Target, type II secretion system protein GspM from Nitrobacteraceae (possibly a single domain): MEGATITIAGAALLQRASAAVTKFGGNVLSSQVDLQGSQKKAGFVTIIVSFEIPQTGLQQLLYDIEAGMPLLFVDQLIVQTPAGFGAPGEGKLRILLTISGQWRGAK

Starting design, a 94-residue minibinder: SNKVKIKEKGEYEITQRAKAKKGKRYEIKLKIKTDEDEVEIPIDVDAIDKDGEKFLQMRVEFDPGDTISWGANNLEIDKDDKDVTVEVTVRKIN

Predicted starting complex, target first:
Amino acid sequence: MEGATITIAGAALLQRASAAVTKFGGNVLSSQVDLQGSQKKAGFVTIIVSFEIPQTGLQQLLYDIEAGMPLLFVDQLIVQTPAGFGAPGEGKLRILLTISGQWRGAK
Amino acid sequence: SNKVKIKEKGEYEITQRAKAKKGKRYEIKLKIKTDEDEVEIPIDVDAIDKDGEKFLQMRVEFDPGDTISWGANNLEIDKDDKDVTVEVTVRKIN
Repeated sequence: MEGATITIAGAALLQRASAAVTKFGGNVLSSQVDLQGSQKKAGFVTIIVSFEIPQTGLQQLLYDIEAGMPLLFVDQLIVQTPAGFGAPGEGKLRILLTISGQWRGAK
Repeated sequence: SNKVKIKEKGEYEITQRAKAKKGKRYEIKLKIKTDEDEVEIPIDVDAIDKDGEKFLQMRVEFDPGDTISWGANNLEIDKDDKDVTVEVTVRKIN
């Protein structure tokens, strides 16, 4: 992630993740961004995003995150399907996604 | 008021909760301003067909003089639309 400060880099990461969720048919429900916290690895930014998304959209989203630039890491993915008699394939999934990226200061 | 000015250097937790009554869609913005940067984080609250709600939480290190502000549609003007509520809490954690 690039930006003049870690705050800008964190906002860019959040906006990239939120835009990707929306691009693939999802809806962000909540977001958590940790710009300082317990990060002992100087220059890493971590976010946790909770969202709903179609199953096909999730597949596209994960590919976009892992194939995109700058490089991002999926630290955790929790997938919940709605209960019901039908197959979960066309329904919306509930996702908790943790991703991180290495921040570099502007210079 | 919808603005907070940071007085002490430290790690802060910002919590933003937005709720809107059925009627329309709202764009909510959280603005962070520092000596180096100014960042806006938009959140859409879709309440066209039913009441809407969104939640954002951030942990950020701030220096004295940094500001956090928020509002619907326009962060620079207090929003008086009674059908949307934006609650922001800024709490020092370190």

The site on the target pairs a helix, carrying Thr7, Ile8, Ala11, Leu14 and Gln15, with a strand that includes Asn27 through Val33. Each step mutates the parent sequence, meaning the best binder so far. The structures and outcomes described here are computed predictions, not laboratory measurements.

What comes of changing isoleucine 32 to serine and glutamine 57 to tyrosine? Ile32, in binder strand 3, rests against target Thr7, while Gln57, in strand 5, pairs its backbone with target Ser31 and Val33.

Result: Predicted affinity is far lower, and the parent sequence stays. The variant cannot be placed reliably on the target. Losing a hydrophobic side chain at 32 may matter, but either mutation could be responsible.

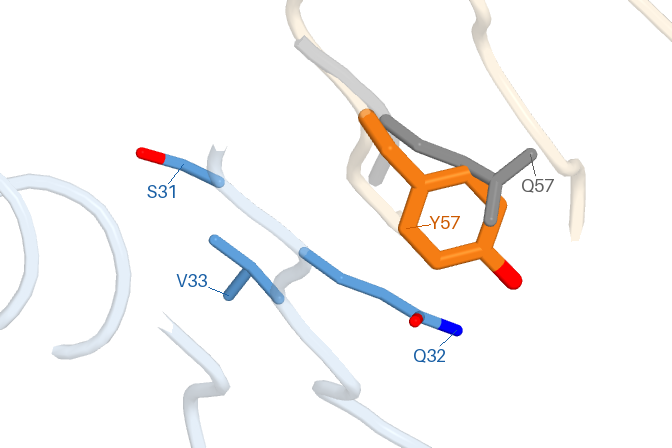
Glutamine 57 (gray) to tyrosine (orange), overlaid on the parent's pose, with target Ser31, Gln32 and Val33 (blue). These views use one predicted model apiece and draw its polar contacts as dashes; the description keeps to bonds found in a majority of the models.

How about valine 39 to alanine with glutamate 61 to proline? Val39, in strand 4, contacts target Ile8, and Glu61, in strand 5, grazes target Gln36.

Result: The pair comes out far ahead in the prediction and is carried forward. Ala39 still meets target Ile8, now joined by binder Ile32 and Thr34. Pro61 lies against target Ile6 and Leu35, and its backbone hydrogen-bonds to Thr7, though binder Asp37 loses its bond to target Thr5. The smaller alanine and nonpolar proline may together let the helix settle closer.

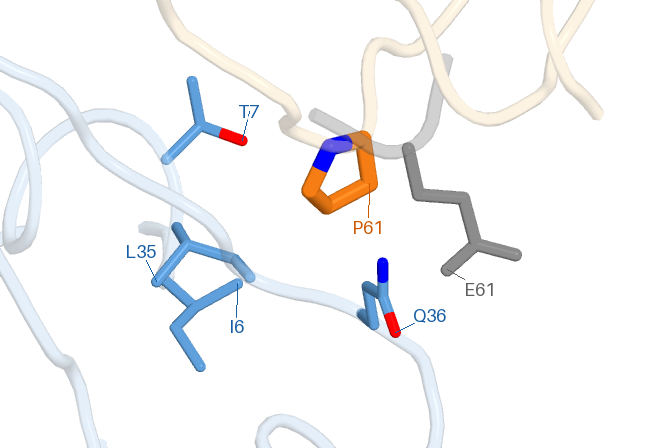
Glutamate 61 to proline, with target Ile6, Thr7, Leu35 and Gln36.

What if strand 5 takes leucine 56 to arginine and proline 61 to glutamate? Leu56 touches target Leu14 and Ser31, while Pro61 engages target Ile6, Thr7 and Leu35.

Result: This variant is much less likely to bind, by the model, and is dropped. No dependable complex emerges, plausibly because both mutations put charges beside hydrophobic target residues.

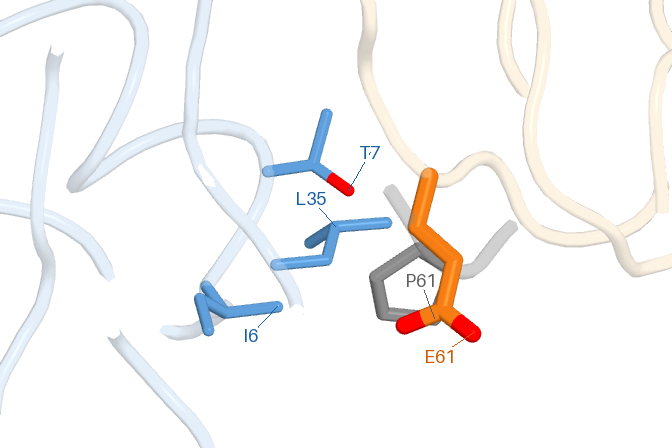
Proline 61 to glutamate, with target Ile6, Thr7 and Leu35.

What follows from isoleucine 41 to alanine and valine 60 to leucine? Ile41, in strand 4, sits against target Ala11, and Val60, in strand 5, against target Thr7 and Leu35.

Result: The step is predicted to be neutral and is not kept. Ala41 only skims target Leu14 and Gln15, while Leu60 adds target Val33. Packing gained at one position may offset packing lost at the other.

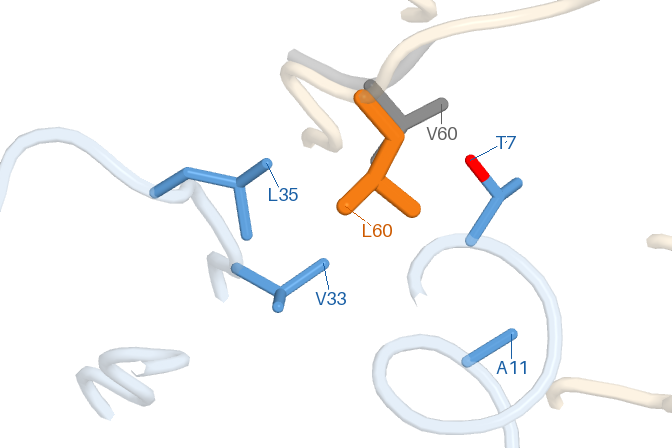
Valine 60 to leucine, with target Thr7, Ala11, Val33 and Leu35.

How do aspartate 37 to serine and glutamate 38 to glutamine fare? Loop residue Asp37 hydrogen-bonds to the backbone of target Ala4 and leans on Ile8, which binder Glu38 merely brushes.

Result: Predicted affinity is about the same, so the parent sequence stands. Ser37 has only faint contact with those two residues, Gln38 stays marginal, and binder Lys54 loses its bond to target Asn27. These hydrogen bonds appear dispensable.

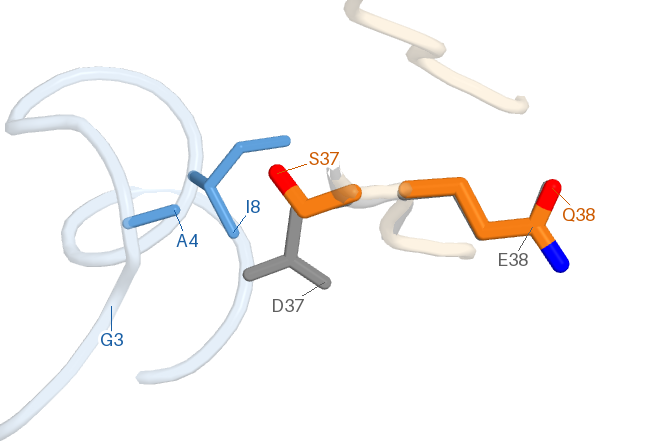
Aspartate 37 to serine and glutamate 38 to glutamine, with target Gly3, Ala4 and Ile8.

What about glutamate 53 to aspartate and phenylalanine 55 to methionine, both in strand 5? Glu53 grazes target Leu29. Phe55 pairs its backbone with target Leu29 and Ser31 and covers Ser30.

Result: The variant comes out level in the prediction and is set aside. Asp53 remains peripheral, and Met55 keeps the pairing without the packing on target Ser30, suggesting that the backbone matters more here than the ring.

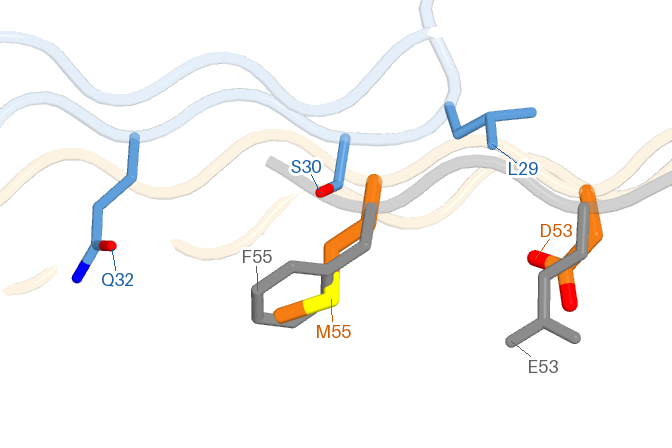
Glutamate 53 to aspartate and phenylalanine 55 to methionine, with target Leu29, Ser30 and Gln32.

What does proline 42 to lysine do alone? Pro42, in strand 4, rests on target Gln15.

Result: The mutation is expected to enhance affinity and enters the parent sequence. The Lys42 backbone hydrogen-bonds to target Gln15, while binder Leu56 eases off target Ser31. Proline has no amide hydrogen to donate, so the benefit may come from restoring one more than from adding charge.

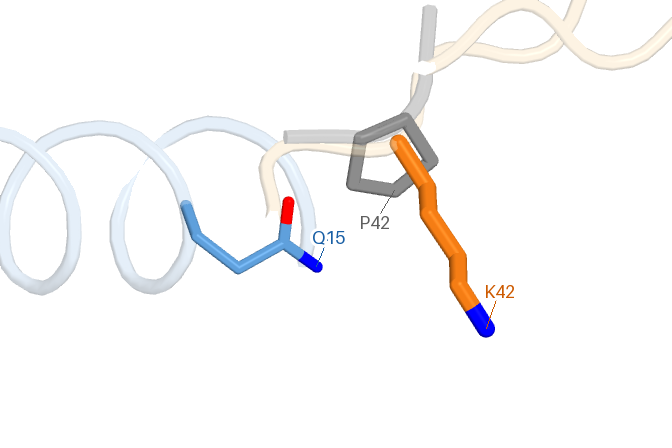
Proline 42 to lysine, with target Gln15.

And isoleucine 48 to glutamate? This loop residue has no lasting contact with the target.

Result: The mutation is predicted to be neutral and is not retained. Glu48 also stays clear of the target, which probably explains the indifference, although binder Pro61 loses its packing against target Leu35.

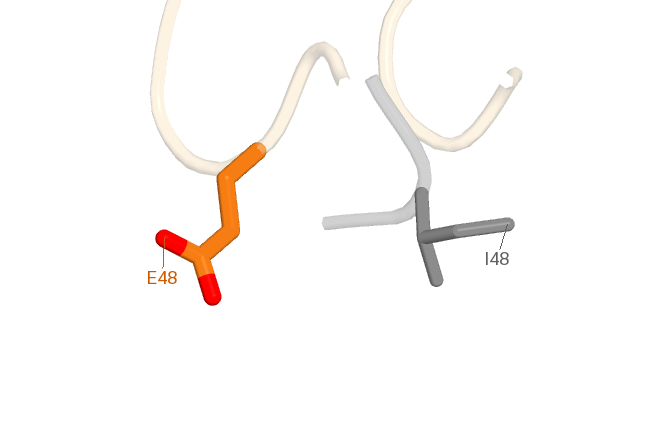
Isoleucine 48 to glutamate, with the earlier binder overlaid on the new pose and no target residue near enough to draw.

What happens with lysine 54 to asparagine and leucine 56 to isoleucine in strand 5? Lys54 hydrogen-bonds to target Asn27 and the Val28 backbone, and also lies against Val28. Leu56 now only grazes target Ser31.

Result: Predicted affinity is higher, and both mutations are kept. Asn54 retains just the bond to target Val28, Ile56 lightly touches target Leu14 and Ser31, and binder Pro61 slips off target Leu35. The contacts do not explain the gain, though isoleucine's preference for strands could contribute.

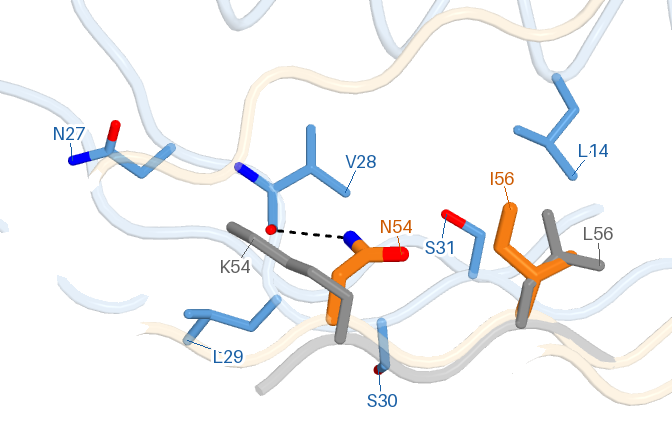
Lysine 54 to asparagine and leucine 56 to isoleucine, with target Leu14 and Asn27 through Ser31.

Where do threonine 34 to glutamine and glutamine 57 to histidine lead? Loop residue Thr34 contacts target Ile8, and Gln57 pairs with target Ser31 and Val33.

Result: Binding is about as likely as before, by the model, and neither mutation is adopted. His57 preserves the pairing. Gln34 hydrogen-bonds to target Thr5 and packs against Thr5, Thr7 and Ile8. Further contacts form at target Leu14, Val28 and Asp34, so a busier interface need not be a better one.

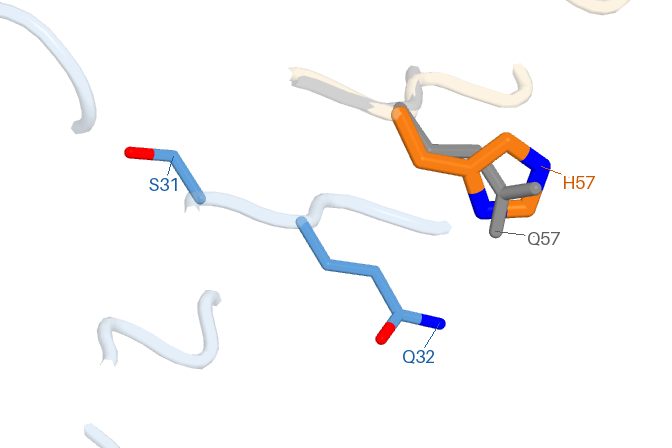
Glutamine 57 to histidine, with target Ser31 and Gln32.

What if glutamine 57 to histidine comes with tyrosine 26 to phenylalanine instead? Gln57 pairs with the target strand, while Tyr26, in strand 3, makes no persistent contact.

Result: Predicted affinity is essentially unchanged, and the parent sequence stays. Phe26 remains off the interface, and His57 keeps the backbone bonds, which presumably do not require glutamine. Binder Glu11 gains a hydrogen bond to target Gln36, and binder Ile43 meets target Val28, without evident benefit.

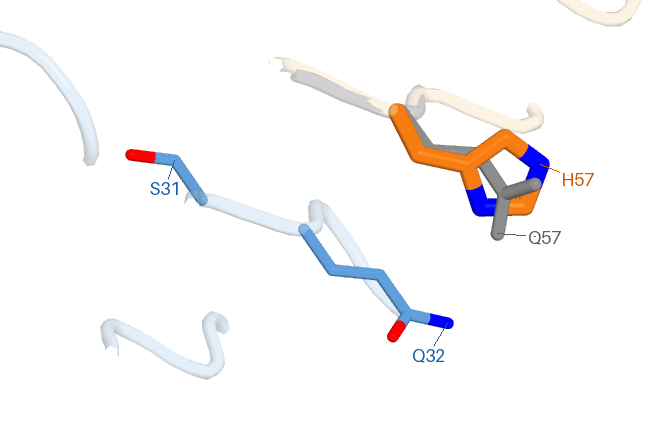
Glutamine 57 to histidine, beside target Ser31 and Gln32.

How does the binder respond to glutamate 38 to proline and phenylalanine 55 to valine? Glu38, in strand 4, brushes target Ile8, and Phe55 covers target Ser30 while pairing with Leu29 and Ser31.

Result: The step is predicted to be strongly deleterious and is discarded. Val55 still pairs and Pro38 still brushes the helix, but binder Ile32 and Thr34 lose target Ile8, and binder Asp37 loses its bond to target Ala4. Proline may distort the neighboring loop, though valine could share the blame.

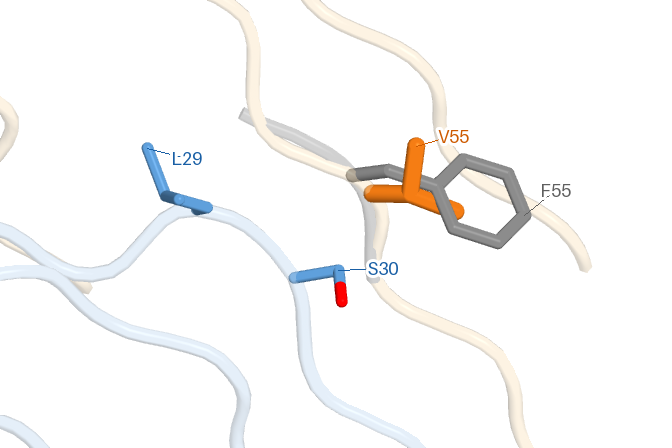
Phenylalanine 55 to valine, with target Leu29 and Ser30.

What is the effect of aspartate 37 to lysine? From its loop, Asp37 touches target Ala4 and Ile8 and hydrogen-bonds to the Ala4 backbone.

Result: The charge reversal comes out even in the prediction and is not kept. Lys37 keeps only the packing on target Ala4. Binder Arg59 gains a salt bridge to target Asp34 and a backbone bond to target Leu35, which may compensate.

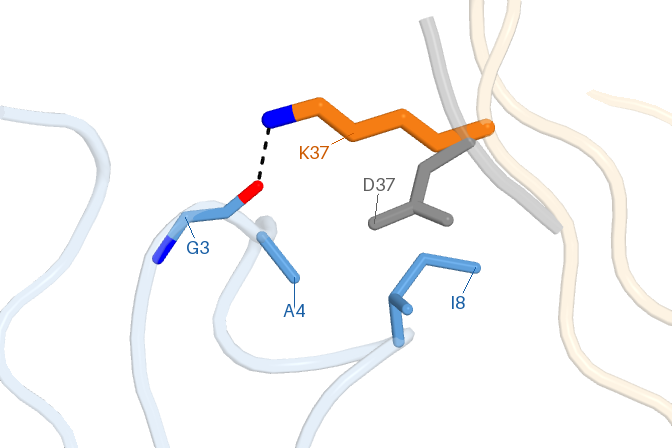
Aspartate 37 to lysine, with target Gly3, Ala4 and Ile8.

What of lysine 50 to asparagine with asparagine 54 to lysine? Loop residue Lys50 has no regular target partner, and Asn54 bonds to the backbone of target Val28.

Result: The pair is expected to reduce affinity and is rejected. Asn50 stays out of contact, while Lys54 regains its bond to target Asn27 and its packing on Val28. Those contacts do not explain the decline. Together with the earlier gain, it hints that asparagine suits position 54, though neither step isolates it.

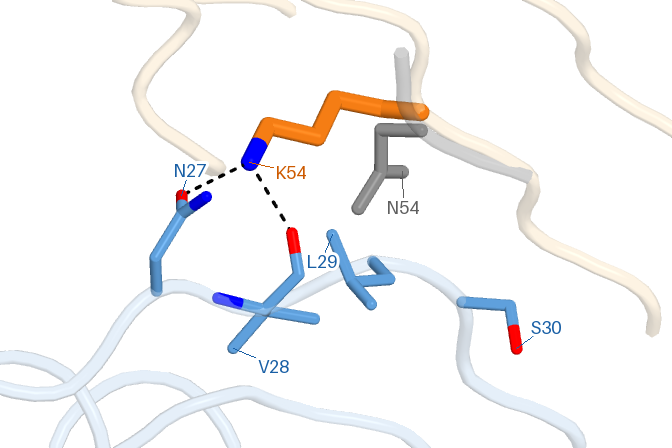
Asparagine 54 to lysine, with target Asn27, Val28, Leu29 and Ser30.

What do glutamate 40 to methionine and aspartate 46 to glutamate bring? In strand 4, Glu40 just reaches target Gln15, and Asp46 just reaches target Asn27.

Result: Predicted affinity holds steady, leaving the parent sequence in place. Both new side chains stay at the fringe, where they probably matter little, although binder Arg59 adds contacts with target Asp34 and Leu35.

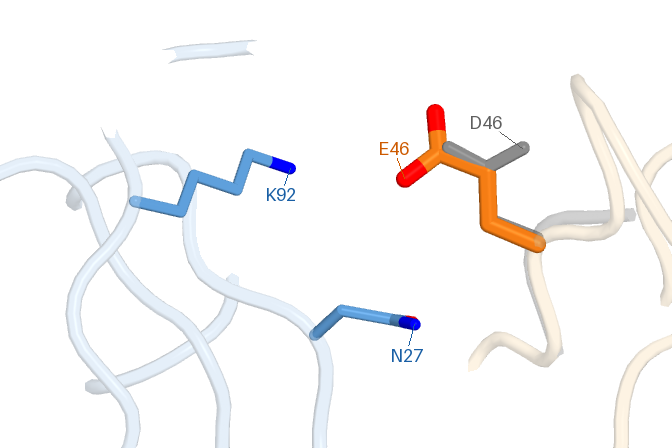
Aspartate 46 to glutamate, with target Asn27 and Lys92.

How do phenylalanine 55 to tryptophan and isoleucine 56 to histidine play out? Phe55 pairs with the target strand over Ser30, and Ile56 skims target Leu14 and Ser31.

Result: The variant comes out behind in the prediction and is dropped. Trp55 additionally reaches target Gln32, and His56 meets target Ser30 and hydrogen-bonds to Ser31. A polar ring near target Leu14 may cost more than these contacts repay, but tryptophan's part cannot be separated.

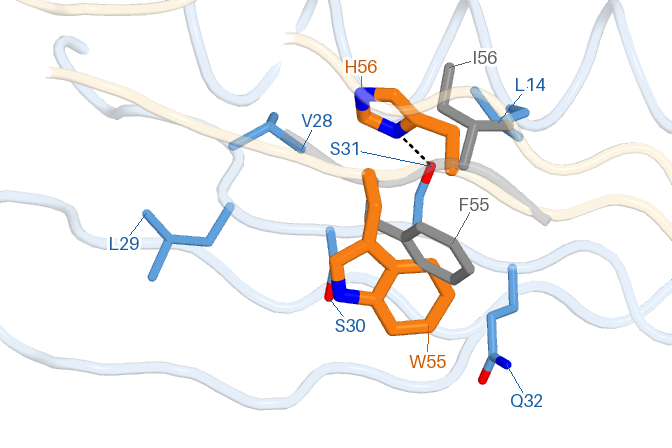
Phenylalanine 55 to tryptophan and isoleucine 56 to histidine, with target Leu14 and Val28 through Gln32.

What about isoleucine 32 to methionine and glutamate 53 to methionine? Ile32 lies against target Thr7 and Ile8, while Glu53 grazes target Val28 and Leu29.

Result: The step is predicted to be neutral and is not carried forward. Met32 shifts to target Ala11, Met53 stays marginal, and binder Glu36 meets target Ala4. Another hydrophobic side chain at 32 seems able to cover the helix comparably.

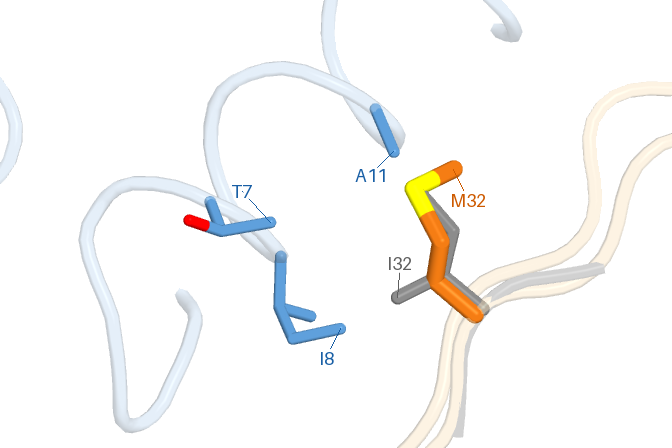
Isoleucine 32 to methionine, with target Thr7, Ile8 and Ala11.

What comes of alanine 39 to tyrosine and methionine 58 to valine? Ala39 faces target Ile8, and Met58, in strand 5, bridges target Ala11 and Val33.

Result: Predicted affinity is much lower, and the parent sequence stays. With no trustworthy binding geometry, the cause is uncertain: tyrosine may crowd the helix, or valine may be too short to span helix and strand.

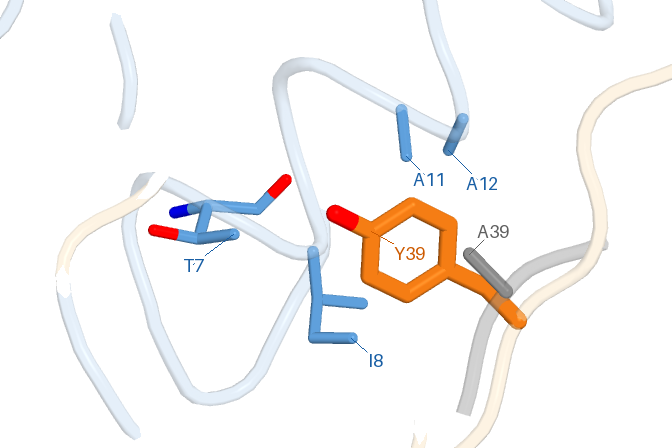
Alanine 39 to tyrosine, overlaid on the parent's pose, with target Thr7, Ile8, Ala11 and Ala12.

How do isoleucine 32 to asparagine and glutamate 40 to aspartate fare? Ile32 covers target Thr7 and Ile8, and Glu40 brushes target Gln15.

Result: The variant is far less likely to bind, by the model, and is discarded. It finds no convincing position on the target. Since position 40 accepts methionine, and Ser32 also appears in a steep decline, a small polar residue at 32 is the likelier cause.

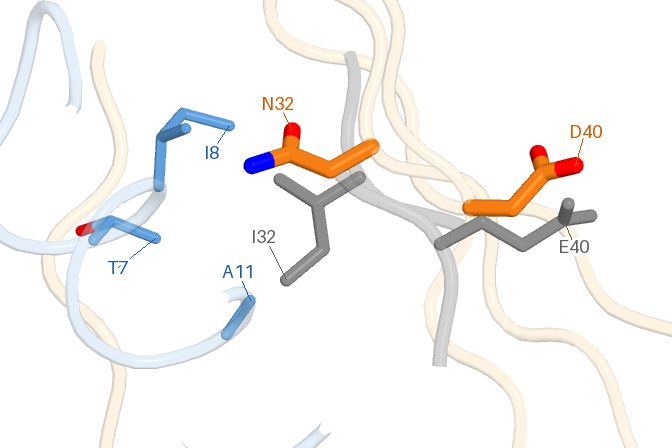
Isoleucine 32 to asparagine and glutamate 40 to aspartate, overlaid on the parent's pose, with target Thr7, Ile8 and Ala11.

The best design overall: SNKVKIKEKGEYEITQRAKAKKGKRYEIKLKIKTDEDEAEIKIDVDAIDKDGENFIQMRVPFDPGDTISWGANNLEIDKDDKDVTVEVTVRKIN

It carries valine 39 to alanine, proline 42 to lysine, lysine 54 to asparagine, leucine 56 to isoleucine and glutamate 61 to proline. It comes out far ahead of the start in the prediction, with a confidently modelled interface.

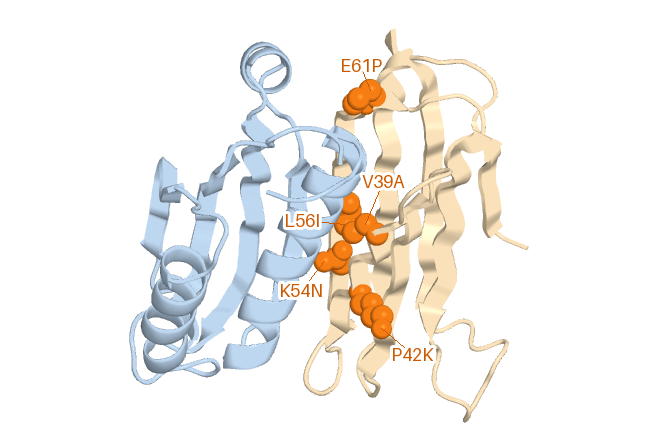
The final complex, with the target pale blue, the binder pale orange and the side chains that differ from the start as orange spheres.

What does this target want from a binder? The predictions favor a strand whose backbone at 55, 57 and 59 pairs with target Leu29, Ser31 and Val33, with some side-chain freedom at 55 and 57. Against the target helix they favor nonpolar packing: isoleucine or methionine at 32, a small residue at 39 together with Pro61, and support from Ile41, Met58, Val60 and Phe62. They also favor a backbone at 42 that can hydrogen-bond to target Gln15, and binder Asn54 combined with Ile56.

The predictions disfavor small polar residues at 32, proline at 38, bulk at 39, and arginine or histidine at 56, although each warning rests on paired mutations. Extra contacts alone are a poor guide to predicted affinity.